# Reading a Nanobody Interface, One Substitution at a Time

On one helical face of this target, a single arginine lies within reach of both aromatic rings and an acid from the binder. An arginine can pair its charge with an acid while its long side chain packs against a ring, so it is a good place to start reading the surface. The target is a Tetracyclin repressor-like C-terminal domain-containing protein from Actinomycetes. In this family, the C-terminal domain commonly handles ligand binding and dimerization.

The binder is a nanobody, a single antibody domain that makes contact mainly through three loops, CDR1, CDR2 and CDR3. Structures and outcomes alike are computed here, not measured. Residues are numbered sequentially along each chain.

Target sequence: MPRTAQQATTAEPTTAGPADLATQANALFAQAIAGPREQLGERLFRMSLTAWENPALRPQLLQKISSATTGEEGAAQLRDHFTALFVDRVGEVVPAPRLRLNAVVAQIVGLIMLRYVMRMEPIASVSVDELVDTFAPTVQRHLDAAQDLSGPDPTPSTPQIPGD

Starting binder sequence: EVQLQASGGGLVQAGGSLRLSCAASRSTIGFLRNGWYRQAPGKQRELVASIFYDDFKNYPDSVKGRFAISRDNAENTVYLQMNSLKPEDTAVYYCNTKEFFFDTFWGQGTQVTVSS

Here is the predicted structure of the unmutated complex.
């Protein structure tokens, strides 16, 4: 089959529509949560960075970050999104106290701010693989401790829907 | 932007059933999560069902076992089947969708009235 690496080398960049990009992002998240639990932190970080490394998405994502800093409506949208993905959905897979799941989000958001907003070196320029190797062990430690702890009692009984 | 059209409300006797529909203006395949909410007069809006892209579903205890959310991606429509309705279920019902990139879109409400 002539399905070589040349798909990546064609001169015309792909122009995926918003629905195509959302479908791809859902698939990446599904892959992240479906794999071995011992590497869940790595896959969650890699999934997040894959989205931010996409030049078609990054301007939209930056606009959402900016909206979160200038008003409660934008902040609530960002909070609701991270809660749905990393607290509610990941929490179903890993029964962890909510604060531990917040710690996962804090690491991802912190990295995003340093790399893509503040452009702090060397974080802004190192490879995604190096970032994952550096930061994923901390995220995985929070997830593993939740598995080792059998008392997740500050966990809310239902997913929270802000502003409703 | 996504436009959502909720429909299927009406007047029904206690113990009856209704099926609400939330039709989307474009493909539902990319939606991260869809939700149904209700708001009774003088009360806060509350979630009554949600469904994730991977069909994980969640319900509060007040409707669990009576309400069922589903999605038909071929019809770009999310449904709420409401069975064993009680007068306490009387409310305006709203649907929403959350896309992966932080956007949430709401539909107009549809009235459900359950008579005793």
């Amino acid at each position: 089959m002539p399905r070589t690496a040349q798909q990546a080398t064609t001169a015309e960049p792909t122009t995926a529509g918003p629905a195509d990009l959302a479908t791809q992002a859902n698939a990446l998240f599904a892959q992240a949560i479906a794999g071995p639990r011992e590497q869940l932190g790595e896959r969650l970080f890699r999934m997040s960075l894959t989205a931010w490394e996409n030049p078609a998405l990054r301007p939209q994502l930056l606009q959402k970050i900016s909206s979160a800093t200038t008003g409660e409506e934008g902040a609530a949208q960002l909070r609701d999104h991270f809660t749905a993905l990393f607290v509610d959905r990941v929490g179903e897979v890993v029964p962890a106290p909510r604060l531990r799941l917040n710690a996962v989000v804090a690491q991802i958001v912190g990295l995003i701010m340093l790399r893509y907003v503040m452009r702090m070196e060397p974080i802004a320029s190192v490879s995604v693989d190096e970032l994952v190797d550096t930061f994923a062990p901390t995220v995985q430690r929070h997830l593993d401790a939740a598995q080792d702890l059998s008392g997740p009692d500050p966990t809310p009984s239902t997913p929270q829907i802000p502003g409703d | 932007e996504v436009q959502l059209q909720a429909s299927g409300g009406g007047l029904v006797q206690a113990g009856g059933s209704l099926r609400l529909s939330c039709a989307a203006s474009r493909s539902t395949i990319g939606f991260l999560r869809n939700g149904w909410y209700r708001q009774a007069p003088g009360k806060q809006r509350e979630l009554v069902a949600s469904i994730f892209y991977d069909d994980f579903k969640n319900y509060p205890d007040s409707v669990k076992g009576r309400f069922a959310i589903s999605r038909d991606n071929a019809e770009n429509t999310v449904y709420l089947q409401m069975n064993s309705l009680k007068p306490e279920d009387t409310a305006v019902y709203y649907c929403n969708t959350k896309e992966f990139f932080f956007d949430t879109f709401w539909g107009q409400g549809t009235q459900v009235t359950v008579s005793s």

The arginine is the target's Arg89. In the starting model, the binder's Asp54 forms a salt bridge with it, and Phe52 and Phe56 pack against it. Tyr53 sits over the target's Asn26, Phe29 and Ala30. From CDR3, Phe100, Phe101 and Phe102 reach greasy patches, while Asp103 pairs with the target's Lys64. Each trial below is compared with the parent, the best design so far.

## Trial 1: lysine in place of Arg33

Lysine in place of Arg33, in CDR1, is predicted to be tolerated, with no real change by the score. The parent stays as it is. Arg33 only grazes the target's Ala84 and Asp88, and Lys33 only grazes Ala84. Both side chains are long and positively charged, which may be why the exchange matters so little.

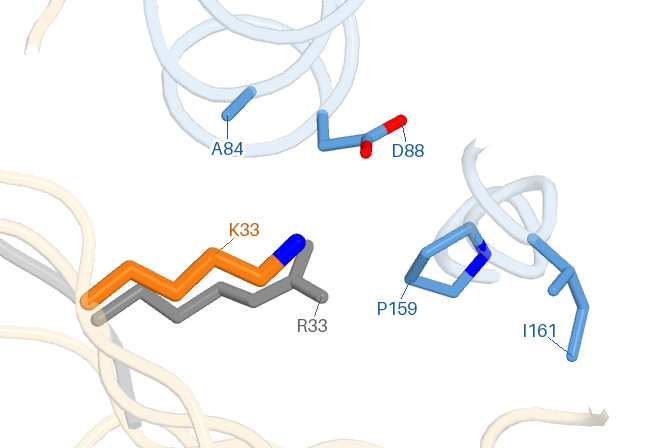
Close-up of lysine in place of Arg33, with the old side chain in gray, the new one in orange and the target's Ala84, Asp88, Pro159 and Ile161 in blue. Here and below, any dashes link polar atoms that lie close in one sampled model; the text follows the consensus of the predictions, so the two can differ.

## Trial 2: lysine in place of Asn58

In CDR2, lysine in place of Asn58 is superior by the score and becomes the new parent. Asn58 has no lasting contact with the target. Lys58 packs against the target's Asp88 and forms a salt bridge with it, so the likely benefit is a positive charge set beside a negative one. The backbone of the binder's Glu99 also gains a hydrogen bond to the target's His81.

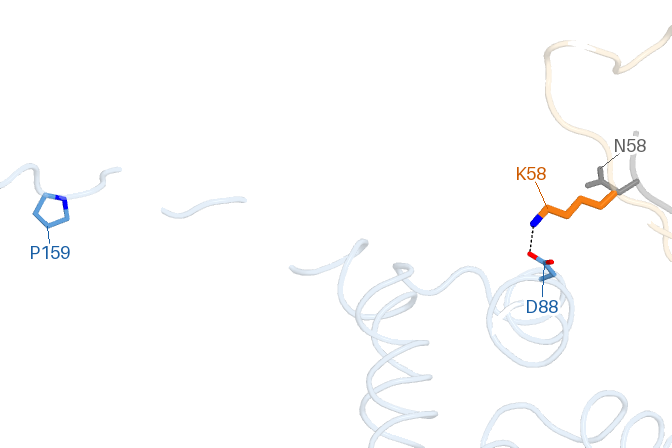
Close-up of lysine in place of Asn58, with the target's Asp88 and Pro159.

## Trial 3: tyrosine in place of Phe101 and serine in place of Phe102

These two CDR3 substitutions are made together, and the pair is predicted to bind more tightly than the parent. Both are carried forward. Tyr101 keeps Phe101's packing on the target's Leu21, Ala25, Leu57 and Leu61 and adds Ala51. Ser102 gives up a broad set of contacts, keeping only a slight touch on Lys64. Nearby, the binder's Arg33 gains a salt bridge with the target's Asp80. Tyrosine's retained aromatic ring plausibly helps preserve the packing, but this trial cannot divide the gain between the two substitutions.

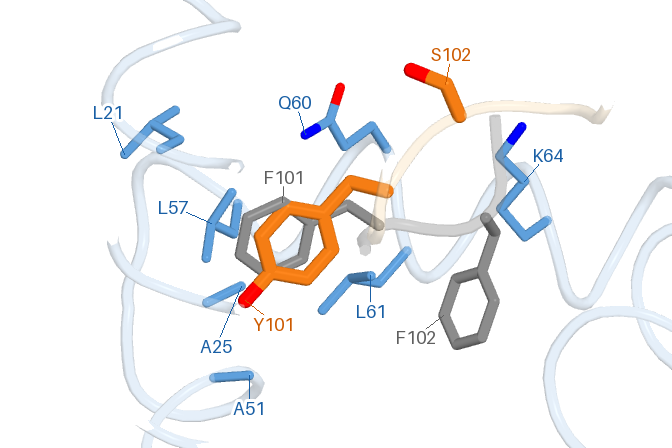
Close-up of tyrosine in place of Phe101 and serine in place of Phe102, with the target's Leu21, Ala25, Ala51, Leu57, Gln60, Leu61 and Lys64.

## Trial 4: phenylalanine in place of Ser102

Phenylalanine in place of Ser102 is inferior by the score, and the parent keeps its serine. The ring recovers packing on the target's Leu61, Lys64, Leu78 and His81, where serine does little. Yet Phe52 loses its contact with the target's Asp88, and both Asp103 and Thr104 lose contacts with Gln77. Perhaps the bulk of the ring disturbs its neighbors in this setting. With Tyr101 already present, serine is the preferred partner here.

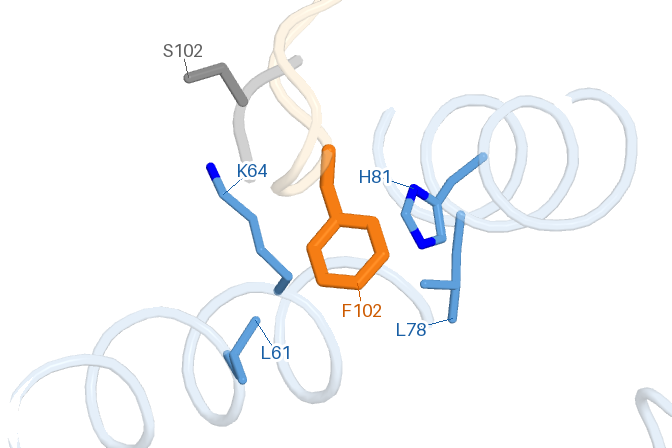
Close-up of phenylalanine in place of Ser102, with the target's Leu61, Lys64, Leu78 and His81.

## Trial 5: threonine in place of Asp103

Threonine in place of Asp103, in CDR3, is predicted to be severely damaging, so the parent is unchanged. Asp103 forms a salt bridge with the target's Lys64 and packs on Gln77. Thr103 merely brushes Gln77 and Asp80, and the whole binder settles differently on the target. Losing the negative charge opposite Lys64 is a plausible cause, though the shift in position makes a single cause hard to isolate.

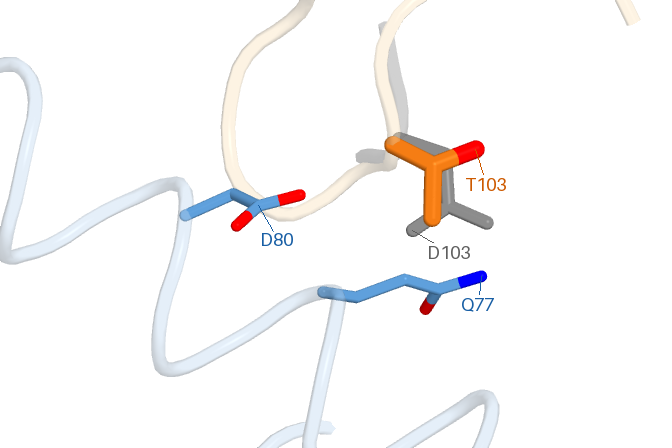
Close-up of threonine in place of Asp103, with the old binder laid onto the new pose and the target's Gln77 and Asp80.

## Trial 6: aspartate in place of Glu99

By the score, aspartate in place of Glu99 is inferior, and the parent stands. This CDR3 residue lies at the edge of the contact: Glu99 lightly touches the target's Ala19 and Ala22, and Asp99 touches only Ala22. The charge is the same and the side chain is shorter, so reduced reach may contribute. Such faint contacts do not fully explain the result.

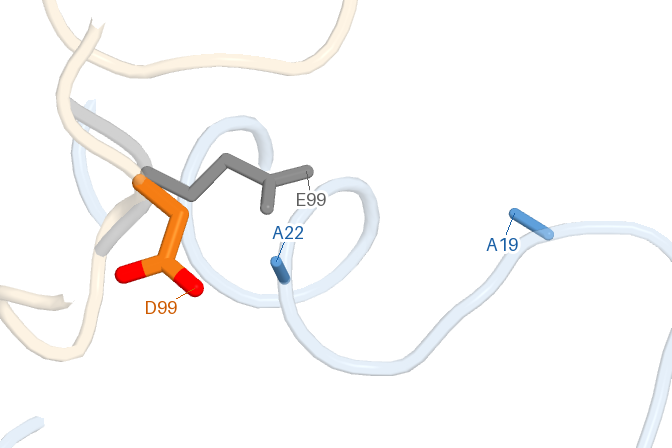
Close-up of aspartate in place of Glu99, with the target's Ala19 and Ala22.

## Trial 7: isoleucine in place of Tyr101

Isoleucine in place of Tyr101 is predicted to bind far more weakly, and Tyr101 remains in the parent. The tyrosine packs on the target's Leu21, Ala25, Ala51, Leu57 and Leu61. With isoleucine, the model finds no placement reliable enough to read contacts from. Isoleucine is greasy but smaller and not aromatic, which suggests that this pocket needs a ring to fill it.

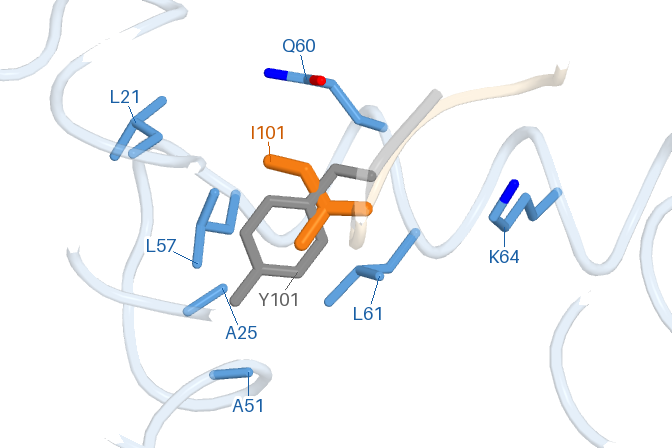
Close-up of isoleucine in place of Tyr101, with the target's Leu21, Ala25, Ala51, Leu57, Gln60, Leu61 and Lys64.

## Trial 8: leucine in place of Tyr53

Leucine in place of Tyr53, in CDR2, is far inferior by the score and is not kept. Tyr53 packs on the target's Asn26, Phe29 and Ala30. The leucine variant has no dependable modelled position, so its contacts cannot be compared. The loss of an aromatic ring next to Phe29 is a reasonable suspect.

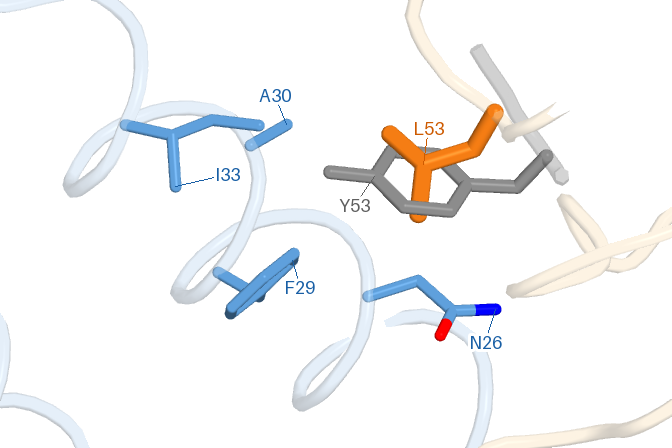
Close-up of leucine in place of Tyr53, with the target's Asn26, Phe29, Ala30 and Ile33.

## Trial 9: tryptophan in place of Tyr53

Tryptophan in place of Tyr53 is also predicted to be severely damaging, and the parent retains tyrosine. Trp53 still packs on the target's Asn26 and Phe29, but it exchanges Ala30 for Ile33 and Arg89. Here aromaticity is preserved and contacts are plentiful, so neither a missing ring nor a lack of contact explains the drop. Tryptophan's greater size may fit this spot poorly.

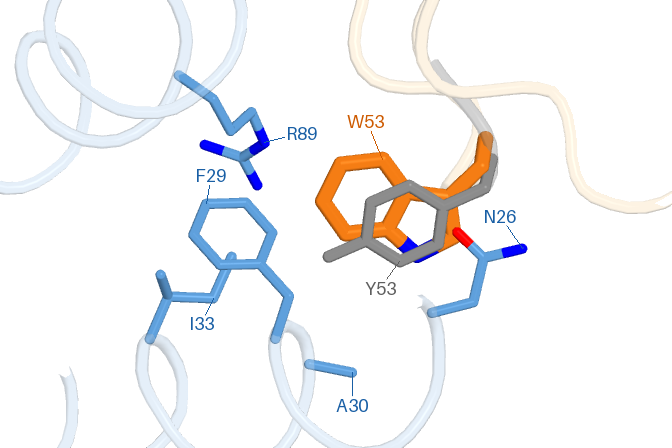
Close-up of tryptophan in place of Tyr53, with the target's Asn26, Phe29, Ala30, Ile33 and Arg89.

## Trial 10: isoleucine in place of Tyr53

The parent also survives isoleucine in place of Tyr53, a substitution predicted to bind much more weakly. Ile53 packs only on the target's Asn26, losing Phe29 and Ala30. The binder changes position as well: Phe52 leaves the target's Ala84 and Asp88, and Arg33 loses its salt bridge with Asp80. The smaller, non-aromatic side chain probably covers too little of this surface.

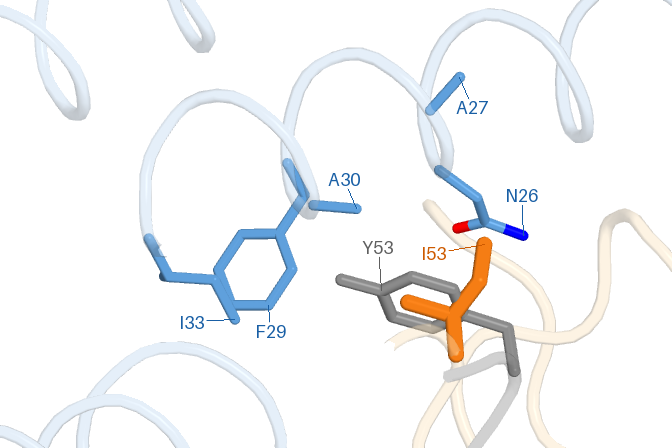
Close-up of isoleucine in place of Tyr53, with the target's Asn26, Ala27, Phe29, Ala30 and Ile33.

## Trial 11: valine in place of Phe56

Valine in place of Phe56, in CDR2, is inferior by the score, leaving the parent unchanged. Both side chains pack on the target's Arg89 and Glu92, so the list of partners hardly separates them. Valine is much smaller and has no ring, and probably covers those residues less fully. Nearby, the binder's Lys58 moves its salt bridge from the target's Asp88 to Glu92.

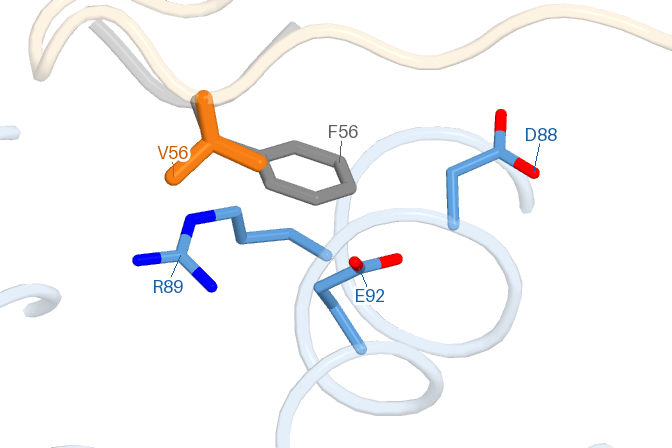
Close-up of valine in place of Phe56, with the target's Asp88, Arg89 and Glu92.

## Trial 12: leucine in place of Phe52

Leucine in place of Phe52 is predicted to be severely damaging, and the parent keeps its phenylalanine. This CDR2 ring packs on the target's Ala84, Asp88 and Arg89. No trustworthy placement emerges for the leucine variant. Leucine is also greasy, so the loss suggests that the flat aromatic surface matters here, beyond simple water avoidance.

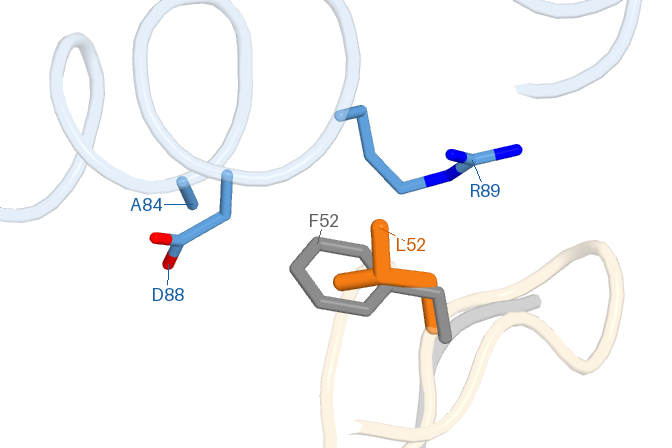
Close-up of leucine in place of Phe52, with the variant laid onto the earlier design's pose and the target's Ala84, Asp88 and Arg89.

## Trial 13: leucine in place of Lys98

Leucine in place of Lys98, in CDR3, is predicted to be advantageous and becomes the new parent. Lys98 both packs on the target's His81 and hydrogen-bonds to it; Leu98 keeps only the packing. Leucine may suit the spot because it carries no charge that must be stripped of water. The surroundings change too: the binder's Tyr37 gains a hydrogen bond to the target's Asp80, while Asp103 loses its salt bridge with Lys64.

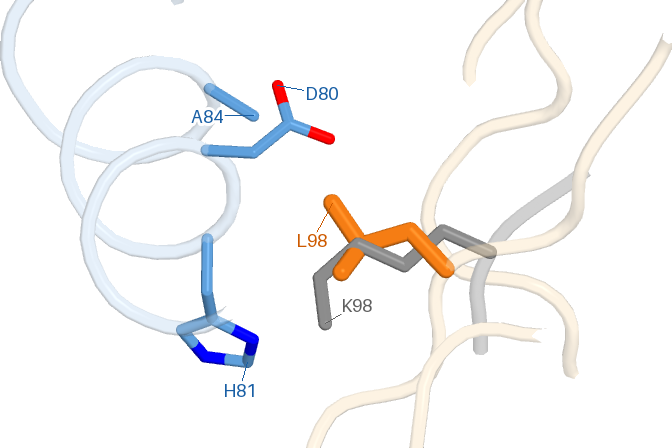
Close-up of leucine in place of Lys98, with the target's Asp80, His81 and Ala84.

## Trial 14: phenylalanine in place of Ser102

Phenylalanine in place of Ser102 returns on the Leu98 parent, and this time it is superior by the score and is carried forward. Ser102 has only a backbone hydrogen bond to the target's Lys64. Phe102 packs on Leu61, Lys64, Leu78, His81 and Phe82, and Asp103 regains its salt bridge with Lys64. The ring's larger greasy surface is a likely advantage. The parents in this trial and Trial 4 differ only at residue 98, so the value of Phe102 depends on its neighbor.

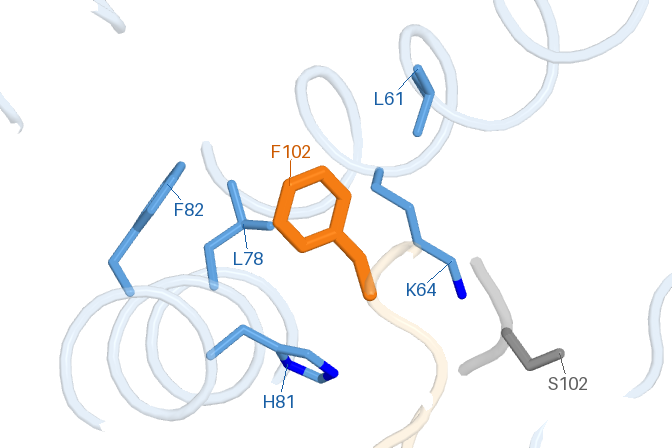
Close-up of phenylalanine in place of Ser102, with the old binder laid onto the new pose and the target's Leu61, Lys64, Leu78, His81 and Phe82.

## Trial 15: glutamine in place of Phe52

Glutamine in place of Phe52 is predicted to bind more weakly, so Phe52 stays. The glutamine side chain hydrogen-bonds to the backbone of the target's Ala84 and packs on Arg89, but contact with Asp88 disappears. One new polar contact apparently does not repay the lost aromatic surface, a reading that also fits the leucine result.

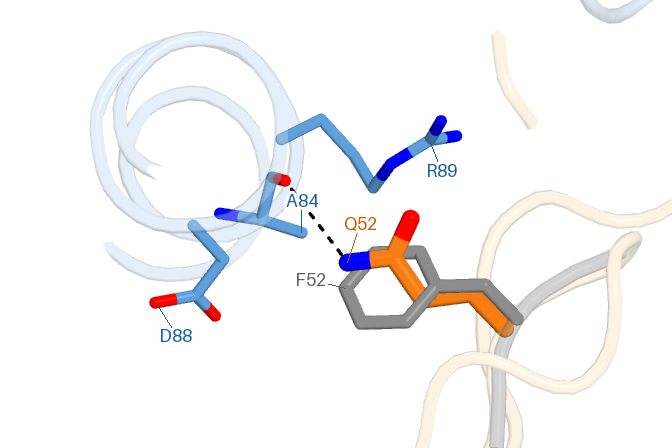
Close-up of glutamine in place of Phe52, with the target's Ala84, Asp88 and Arg89.

## Trial 16: tyrosine in place of Arg33

Tyrosine in place of Arg33 is inferior by the score, and the parent keeps arginine. Arg33 hardly meets the target's Ala84, whereas Tyr33 packs on it, so the contacts alone do not explain the decline. One possibility is the loss of positive charge near the target's acidic Asp80 and Asp88, which would also fit the neutral result with lysine.

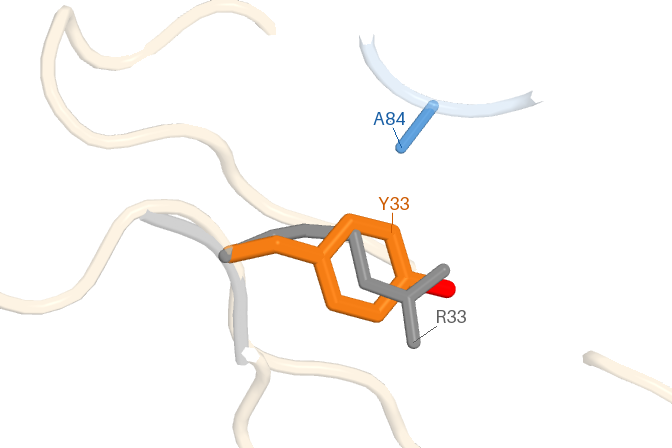
Close-up of tyrosine in place of Arg33, with the target's Ala84.

## The final design

The best design is the parent left after Trial 16. It differs from the start by lysine in place of Asn58, leucine in place of Lys98 and tyrosine in place of Phe101; residue 102 is phenylalanine again. It is far superior to the start by the score, and its modelled interface is confident.

Final binder sequence: EVQLQASGGGLVQAGGSLRLSCAASRSTIGFLRNGWYRQAPGKQRELVASIFYDDFKKYPDSVKGRFAISRDNAENTVYLQMNSLKPEDTAVYYCNTLEFYFDTFWGQGTQVTVSS

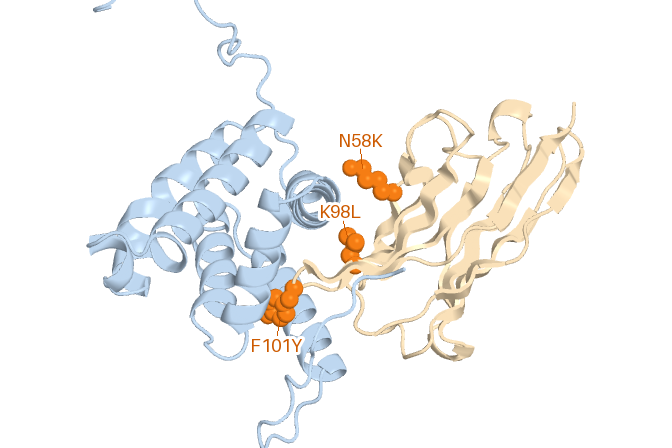
The whole final complex, with the target in pale blue, the binder in pale orange and the side chains that differ from the start as orange spheres.

## What this target wants from a binder

The predictions favor aromatic side chains at the center of the interface. Position 53 wants tyrosine specifically: leucine, isoleucine and tryptophan all fare far worse. Position 52 favors phenylalanine over leucine or glutamine, to cover the target's Ala84, Asp88 and Arg89. Position 56 favors phenylalanine over valine beside Arg89 and Glu92. At position 101, an aromatic ring suits the pocket around Ala25, Ala51, Leu57 and Leu61, and isoleucine is best avoided. Tyrosine's edge over phenylalanine there remains uncertain, because the two were exchanged only alongside a second substitution.

Charge helps where it meets its opposite. Lysine at 58 suits the target's Asp88, and aspartate at 103 is strongly preferred to threonine near Lys64. That salt bridge is not the whole story, since it is absent from the improved model in Trial 13. Position 33 accepts arginine or lysine but not tyrosine, and position 99 favors glutamate over the shorter aspartate, for reasons the contacts leave unclear.

Around the target's His81, the predictions favor leucine at 98 together with phenylalanine at 102. With lysine at 98, serine is the better choice at 102. The broader lesson is to retest a rejected substitution when its neighbors change, and not to judge a design by its number of contacts alone.